The starting design was an 81-residue minibinder aimed at a catechol 2,3-dioxygenase-like lactoylglutathione lyase family enzyme from Actinomycetes. Every structure and binding outcome described here was computed rather than measured.

Target sequence: MKLMFLYQPVTDLEATVAFYRDELGLDESWREGKTTAAFRLPGTEIELMLDTPPDDGPEWRAGGFFAVDSVEAFVAEHPNITWVGEIIDVPGGKSATFQDPAGNTVHLMDQSAPEPTD

Starting binder: MSKSFVDTKGREHRFEIEDGVIYLYLNDRLIARVPVTPENAYESFNEARQAFVEAVDGDGTRLDRIALQAHVIFLLDAYRQ

Modelled complex:
């Protein structure tokens, strides 16, 4: 497992952006519209992603997104841990979420989807 | 090197790196060129990500944004190998 970024769902993106920028003095890395912003974290290339969850999409709780070689293989190798929902298709691959014994969520992604061909 | 993914709206996001330049294509249309070196790779890949974000002009889904973030990190790791 390799940590890619930290994910935090938010209900008021602009207020939360203002908090990280103005109160904490962090630098915004990139932003997409009114729904997503990412902040640089000093001392690492790992970024904090703030995201406004859609009403009708998967609901991810706060946690790290970790790269694995295969989400399907990882799930098959760990049948006795707590999986949150099923494996889902995402652009470029698959994702799955599990809980540690404390109930914290850990998110996985891979690049198992075939690249487009003519 | 080249990597691509198709977003939830069917648009192909493609990164091609050649001769110290990241070429960015959206549906086979070149949208930007970003110079890259090992010393500035993080900053250059962030600039490349921002170019895709601007090219879709806020018309991305949450899955598209998370996929783009992950894809940039996968590509940066491959570039550094």
């Amino acid at each position: 497992m390799k940590l890619m970024f930290l994910y935090q769902p938010v209900t008021d993106l602009e207020a939360t952006v203002a908090f990280y920028r103005d109160e904490l003095g962090l630098d915004e890395s990139w932003r997409e519209g009114k729904t997503t912003a990412a902040f640089r974290l000093p001392g690492t290339e790992i970024e904090l992603m703030l995201d406004t969850p859609p009403d009708d999409g998967p609901e991810w709780r706060a946690g790290g997104f970790f790269a694995v070689d295969s989400v399907e293989a990882f799930v098959a190798e760990h049948p006795n841990i707590t999986w949150v929902g099923e494996i889902i298709d995402v652009p470029g691959g698959k994702s799955a979420t599990f809980q540690d014994p404390a109930g914290n969520t850990v998110h996985l992604m891979d690049q198992s989807a075939p690249e487009p061909t003519d | 090197m080249s990597k691509s993914f198709v977003d939830t709206k069917g648009r192909e996001h493609r990164f091609e790196i050649e001769d110290g330049v990241i070429y960015l294509y959206l549906n086979d249309r070149l949208i930007a060129r970003v110079p890259v070196t090992p010393e500035n790779a993080y900053e250059s890949f962030n600039e490349a990500r921002q170019a895709f974000v601007e090219a879709v002009d806020g018309d991305g889904t949450r899955l598209d944004r998370i996929a783009l973030q992950a894809h940039v990190i996968f590509l940066l790791d491959a570039y550094r190998q």

The binder laid its second helix across the target's strands, with I66 nestled among the target's F5, Y7, M49, W60, F65 and M109. Salt bridges flanked this hydrophobic center: binder R62 and R65 paired with target D51, while binder D77 and R80 met target K2 and E45, respectively. The first helix ran past the target's W30 and E47, and the binder's first two strands reached the target loops around P91 and P116.

The first mutant, E43D with F74P, came out behind the starting design in the prediction. The shorter acid at 43 kept its salt bridge to target R40. Binder F74 had rested against the target's M4, A67, D110 and Q111, whereas proline only grazed that glutamine. Proline also lacks the backbone NH that a helix uses for hydrogen bonding, which makes it the likelier culprit.

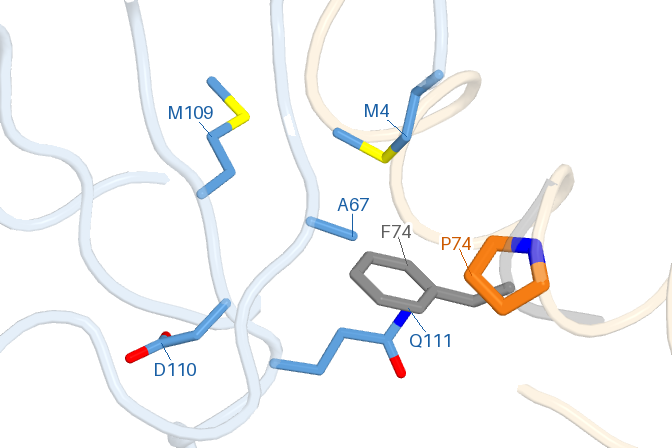
F74P beside target M4, A67, M109, D110 and Q111, with the old side chain in gray, the new one in orange and the target's residues in blue. Each close-up shows one of several predicted models, with close polar atoms joined by dashes; the discussion ignores those that don't recur across predictions.

V6R with F74T came out ahead in the prediction. Threonine gave up most of the phenylalanine's packing but hydrogen-bonded to target Q111, as did the backbone of binder A70. Arginine at 6 traded valine's contact with target P116 for a light brush along the nearby loops. A large ring was evidently dispensable at 74, and a small polar group may suit the neighboring glutamine, though neither mutation was tested alone. This mutant became the working design.

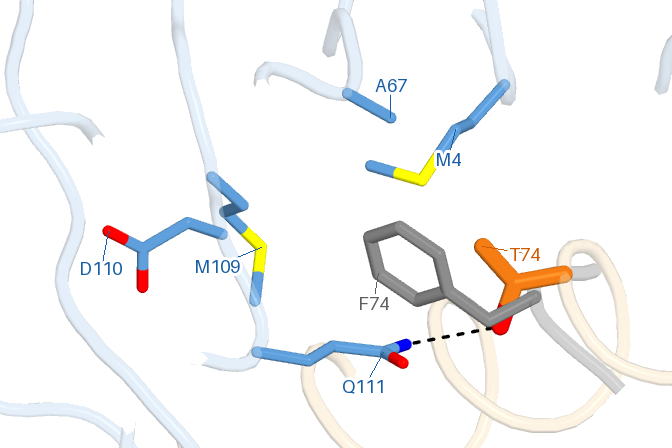
F74T with the target's M4, A67, M109, D110 and Q111.

Adding I66M and H71A put the next mutant far behind the working design in the prediction. Methionine stayed in the hydrophobic pocket but lost isoleucine's contacts with target Y7 and M109, and alanine hardly reached target Q111, where histidine had rested. A flexible, unbranched chain may fill this pocket less well, although the loss at 71 could share the blame. Both mutations were dropped.

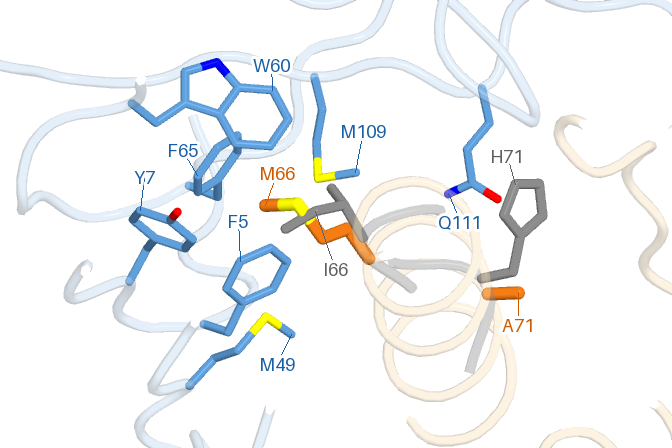
I66M and H71A among target F5, Y7, M49, W60, F65, M109 and Q111.

The prediction placed R49M with R80Y behind the working design. Methionine at 49 still lay against target W30 but could not keep arginine's salt bridge to target E47. Tyrosine at 80 lost the bridge to target E45 and found no lasting partner. Removing positive charge from beside these acids plausibly explains the result, especially as binder D77 now sat close to the like-charged target E45.

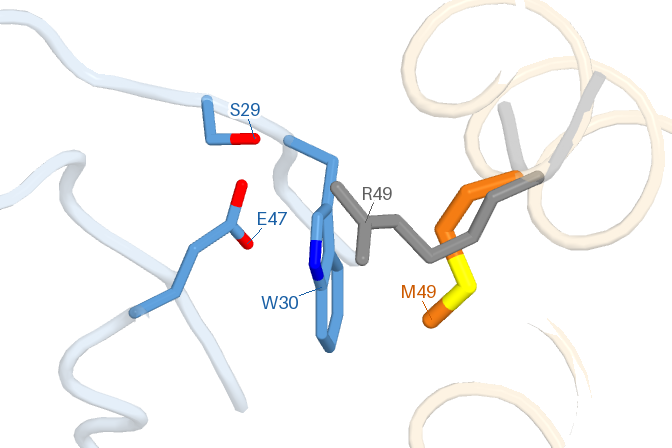
R49M next to the target's S29, W30 and E47.

S4H with R62W came out behind in the prediction. Tryptophan preserved arginine's packing against target P54, P58 and W60, but lost the salt bridge to target D51 and the hydrogen bond to the target's P58 backbone. Binder I66 also slipped away from target F5 and M109, suggesting that the bulky ring disturbed its neighbor. At 4, a backbone hydrogen bond to target E115 gave way to simple packing.

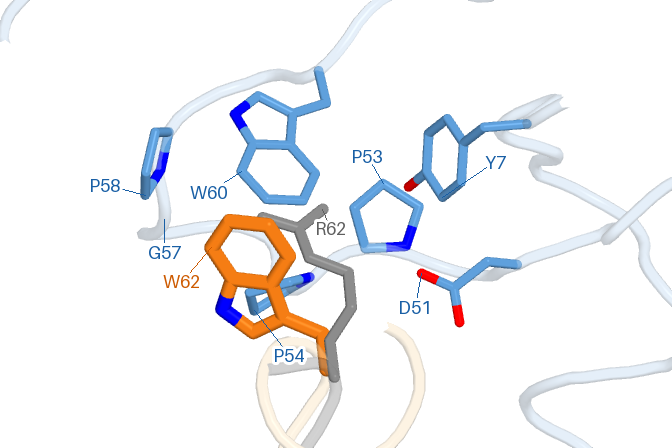
R62W with target Y7, D51, P54, P58 and W60 around it.

A mutant carrying Y42F and L63S finished about level in the prediction, so the working design stayed as it was. Phenylalanine lay against target R40, E45 and E47 as tyrosine had, minus the hydrogen bond to the last of these. Serine only skimmed target W60 and P91, where leucine had made firmer contact. Neither the hydroxyl at 42 nor the bulk at 63 appeared essential.

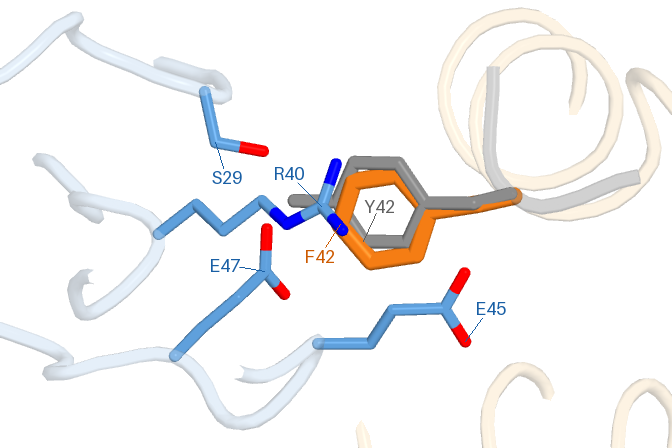
Y42F beside target S29, R40, E45 and E47.

With D59A and H71A, the design fell behind in the prediction. Binder D59, in a loop, had no stable partner on the target, and its replacement made only glancing contact with target E32. Alanine at 71 again gave up the packing against target Q111. That is the more visible explanation, though the aspartate might have mattered to the binder's own loop.

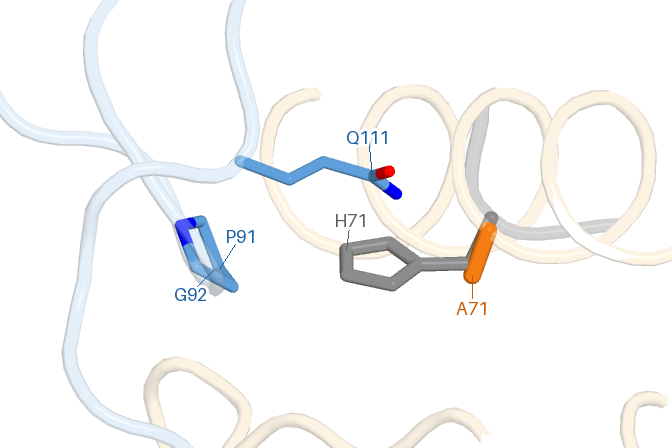
H71A near the target's P91, G92 and Q111.

Pairing Y42F with I73V left the prediction essentially unchanged, and the pair was not kept. The ring at 42 again held its place without the hydrogen bond to target E47. Valine, one carbon smaller than isoleucine, stayed on target M4 but no longer reached target F5, a trim that this part of the helix seemed to tolerate.

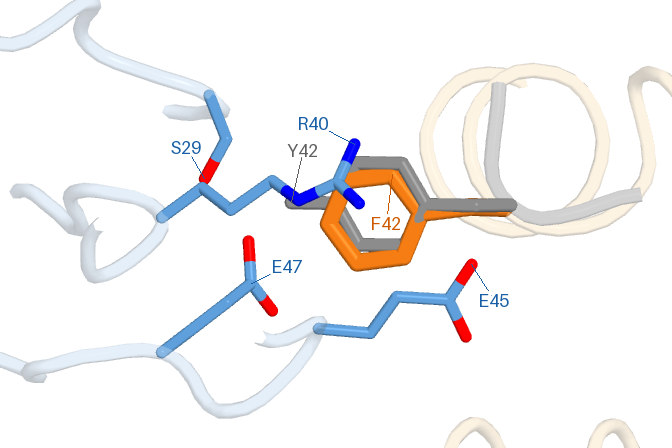
The Y42F mutation, with the target's S29, R40, E45 and E47 drawn.

S2K with V53Y came out neither ahead nor behind in the prediction and was set aside. Tyrosine kept valine's contact with target E32 and extended to target W30, while lysine brought the previously unengaged position 2 just within reach of target E115. The added contact brought no evident predicted benefit.

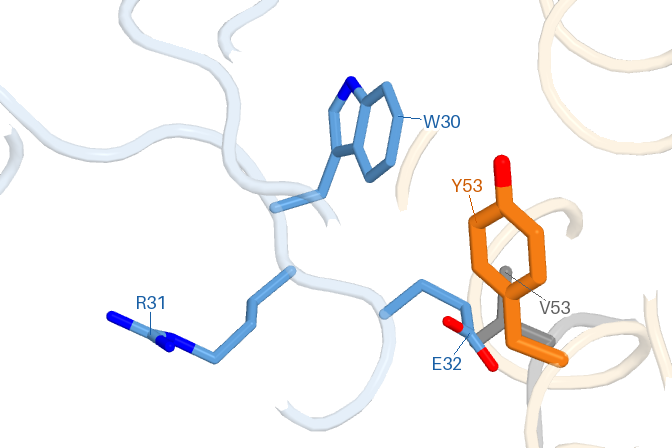
V53Y alongside target W30, R31 and E32.

E12V with I73V moved ahead in the prediction. Valine at 12 lay against target P116, as glutamate had, and valine at 73 again kept target M4 while letting go of target F5. The contacts do not readily explain the gain. Since I73V had already appeared in a level mutant, E12V may have contributed more, perhaps by removing an acid near the target's E115 and D118 or because valine favors a strand. Both mutations entered the working design.

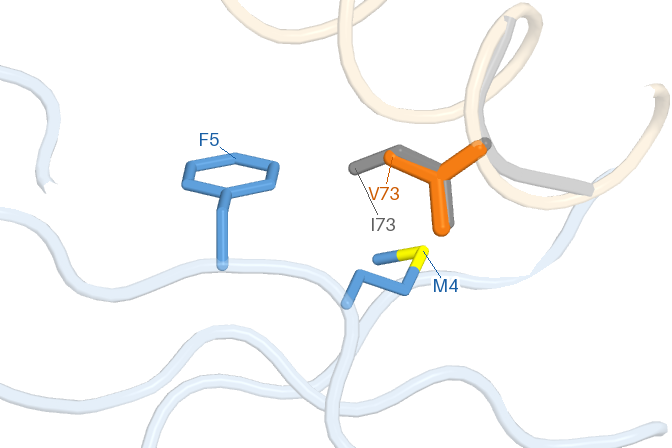
I73V with the target's M4 and F5.

Against this new working design, Y42F with H71R was roughly a tie in the prediction and was not carried forward. Arginine replaced histidine's packing against target Q111 with a hydrogen bond, and position 42 once more lost only its bond to target E47. Set beside the alanine mutants, this suggests that position 71 benefits from reaching the glutamine, by either kind of contact.

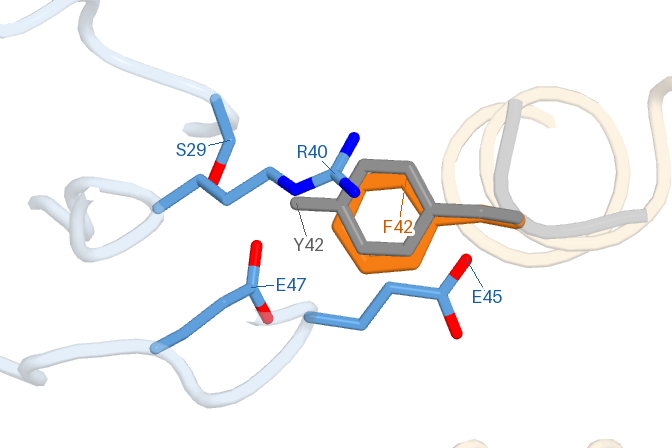
Y42F shown against target S29, R40, E45 and E47.

D7S and D28G together came out ahead in the prediction. Position 7 remained at the fringe of target P91. Binder D28 had been in marginal contact with target D118, an acid beside an acid, whereas glycine made a backbone hydrogen bond to it. Binder R14 also settled against that aspartate, and the backbone of binder S4 bonded to target E115. Shedding negative charge probably helped the binder accommodate the target's acidic tail, and both mutations joined the working design.

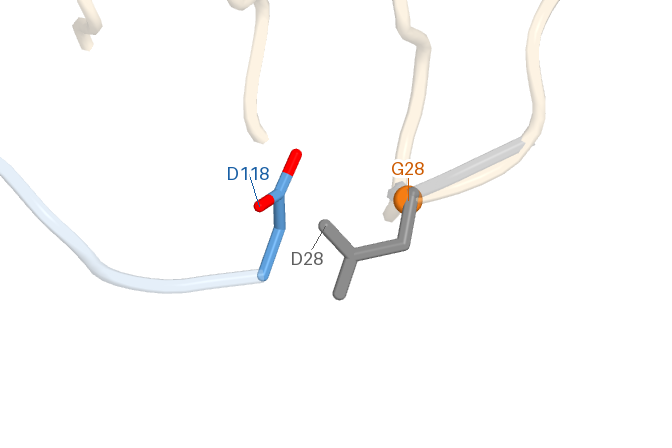
D28G and the target's D118.

The mutant with D64F and Q69Y landed far behind in the prediction. Position 64 scarcely met target P91 before or after. Glutamine at 69 had hydrogen-bonded to target W30 and E47; tyrosine added packing against target E47 and M49 but lost the bond to the tryptophan. Binder R49 also lost its salt bridge to target E47. The ring may have crowded a polar network, although a phenylalanine with little to cover at 64 could carry its own cost.

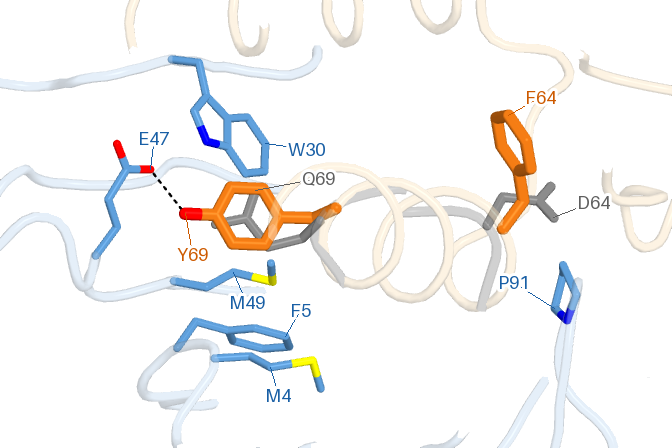
Q69Y and D64F with target M4, F5, W30, E47, M49 and P91.

Q69W with V73W trailed the working design by a wide margin in the prediction. Tryptophan at 69 touched target F5, W30, E47 and M49 but made none of glutamine's hydrogen bonds. At 73, tryptophan spread from target M4 to target K2 and L3 and bonded to the methionine's backbone. Meanwhile, binder K3 and S4 lost their links to target E115. Such large rings may have shifted how the whole binder sat, outweighing the local contacts they added.

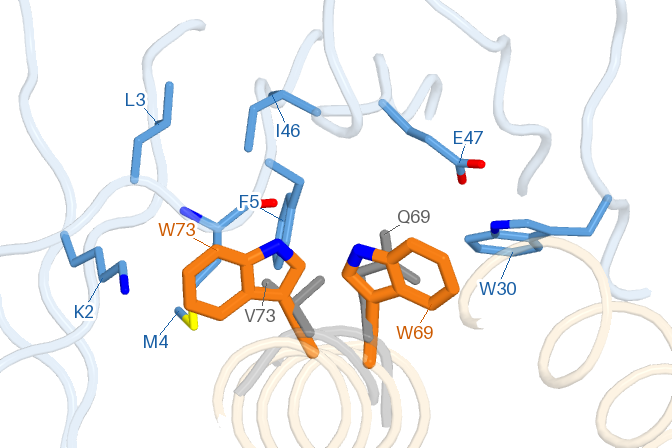
Q69W and V73W among the target's K2, L3, M4, F5, W30 and E47.

Introducing I66V and R80N left the design far behind in the prediction. Valine retained most of the pocket contacts but fell short of target M49, and asparagine could not replace arginine's salt bridge to target E45. Binder K3 also lost its hold on target Q111. Positions 66 and 80 had each been changed in earlier mutants that fell behind, so an underfilled pocket and a missing charge pair are both credible causes.

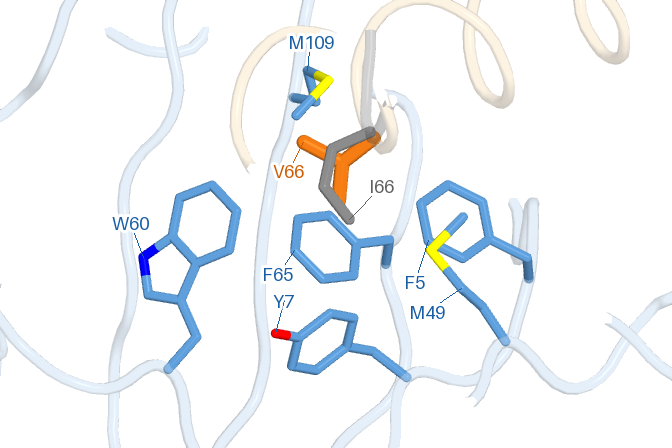
I66V surrounded by target F5, Y7, M49, W60, F65 and M109.

For V12Y with R62Q, the prediction was a result far behind the working design. Tyrosine at 12 had the same partners as valine, target P116 and D118. Glutamine at 62 still hydrogen-bonded to target Y7, but it reduced the salt bridge with target D51 to a neutral hydrogen bond and lost contact with target P53 and P58. Together with R62W, this points to a site that favors both arginine's charge and its reach.

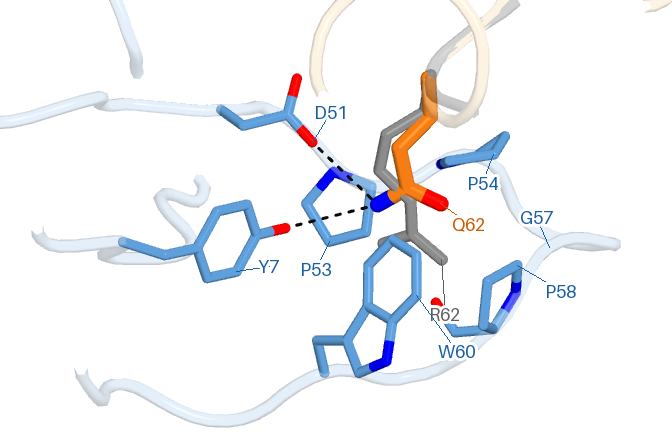
R62Q beside the target's Y7, D51, P53, P54, P58 and W60.

S4Q with R65M came out far behind in the prediction. Arginine at 65 had formed a salt bridge to target D51 and a hydrogen bond to target T36; methionine made neither, leaning on target W30 and E32. At 4, the backbone bond to target E115 was exchanged for a bond to the target's P116 backbone, and binder G28 let go of target D118. The lost charge pair seems the likeliest cause, though the changes along the tail may have added to it.

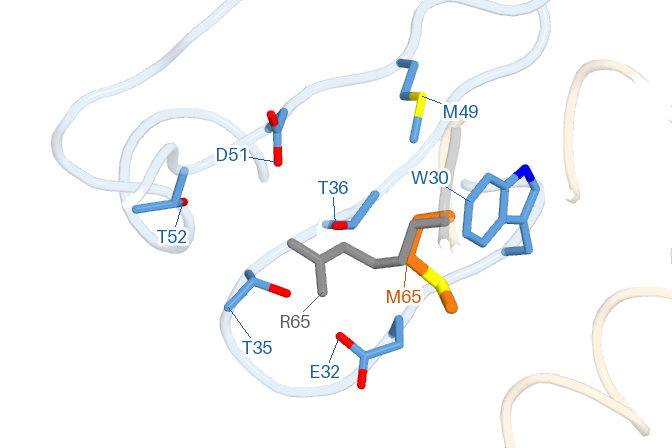
R65M with target W30, E32, T35, T36 and D51.

The best design overall was therefore the one carrying V6R, D7S, E12V, D28G, I73V and F74T. It came out far ahead of the start in the prediction, and its interface was modelled with confidence.

Final binder: MSKSFRSTKGRVHRFEIEDGVIYLYLNGRLIARVPVTPENAYESFNEARQAFVEAVDGDGTRLDRIALQAHVVTLLDAYRQ

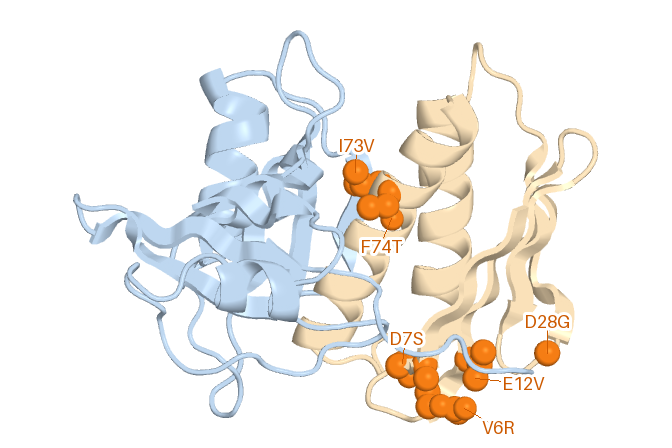
The whole final complex, with the target in pale blue, the binder in pale orange and the side chains that differ from the start as orange spheres.

Because the mutations came in pairs, the lessons for single positions are inferences. The predictions favor a helix that fills the target's hydrophobic pocket with isoleucine at 66, in preference to methionine or valine, and surrounds it with matched polar groups. On the binder, that means arginines at 62 and 65 for target D51, arginines at 49 and 80 for target E47 and E45, and glutamine at 69 for target W30 and E47. Near target M4 and Q111, they favor a modest aliphatic side chain at binder position 73, threonine at 74, and histidine or arginine at 71. The binder's strands and loop facing the target's acidic tail fared best with fewer acids, as with valine at 12 and glycine at 28.

Binder positions 42, 53 and 63 appeared to leave room for variation. What the predictions discourage is replacing the salt-bridging arginines with neutral residues, forcing large rings into 69 or 73, cutting 71 back to alanine, or putting proline into the helix at 74.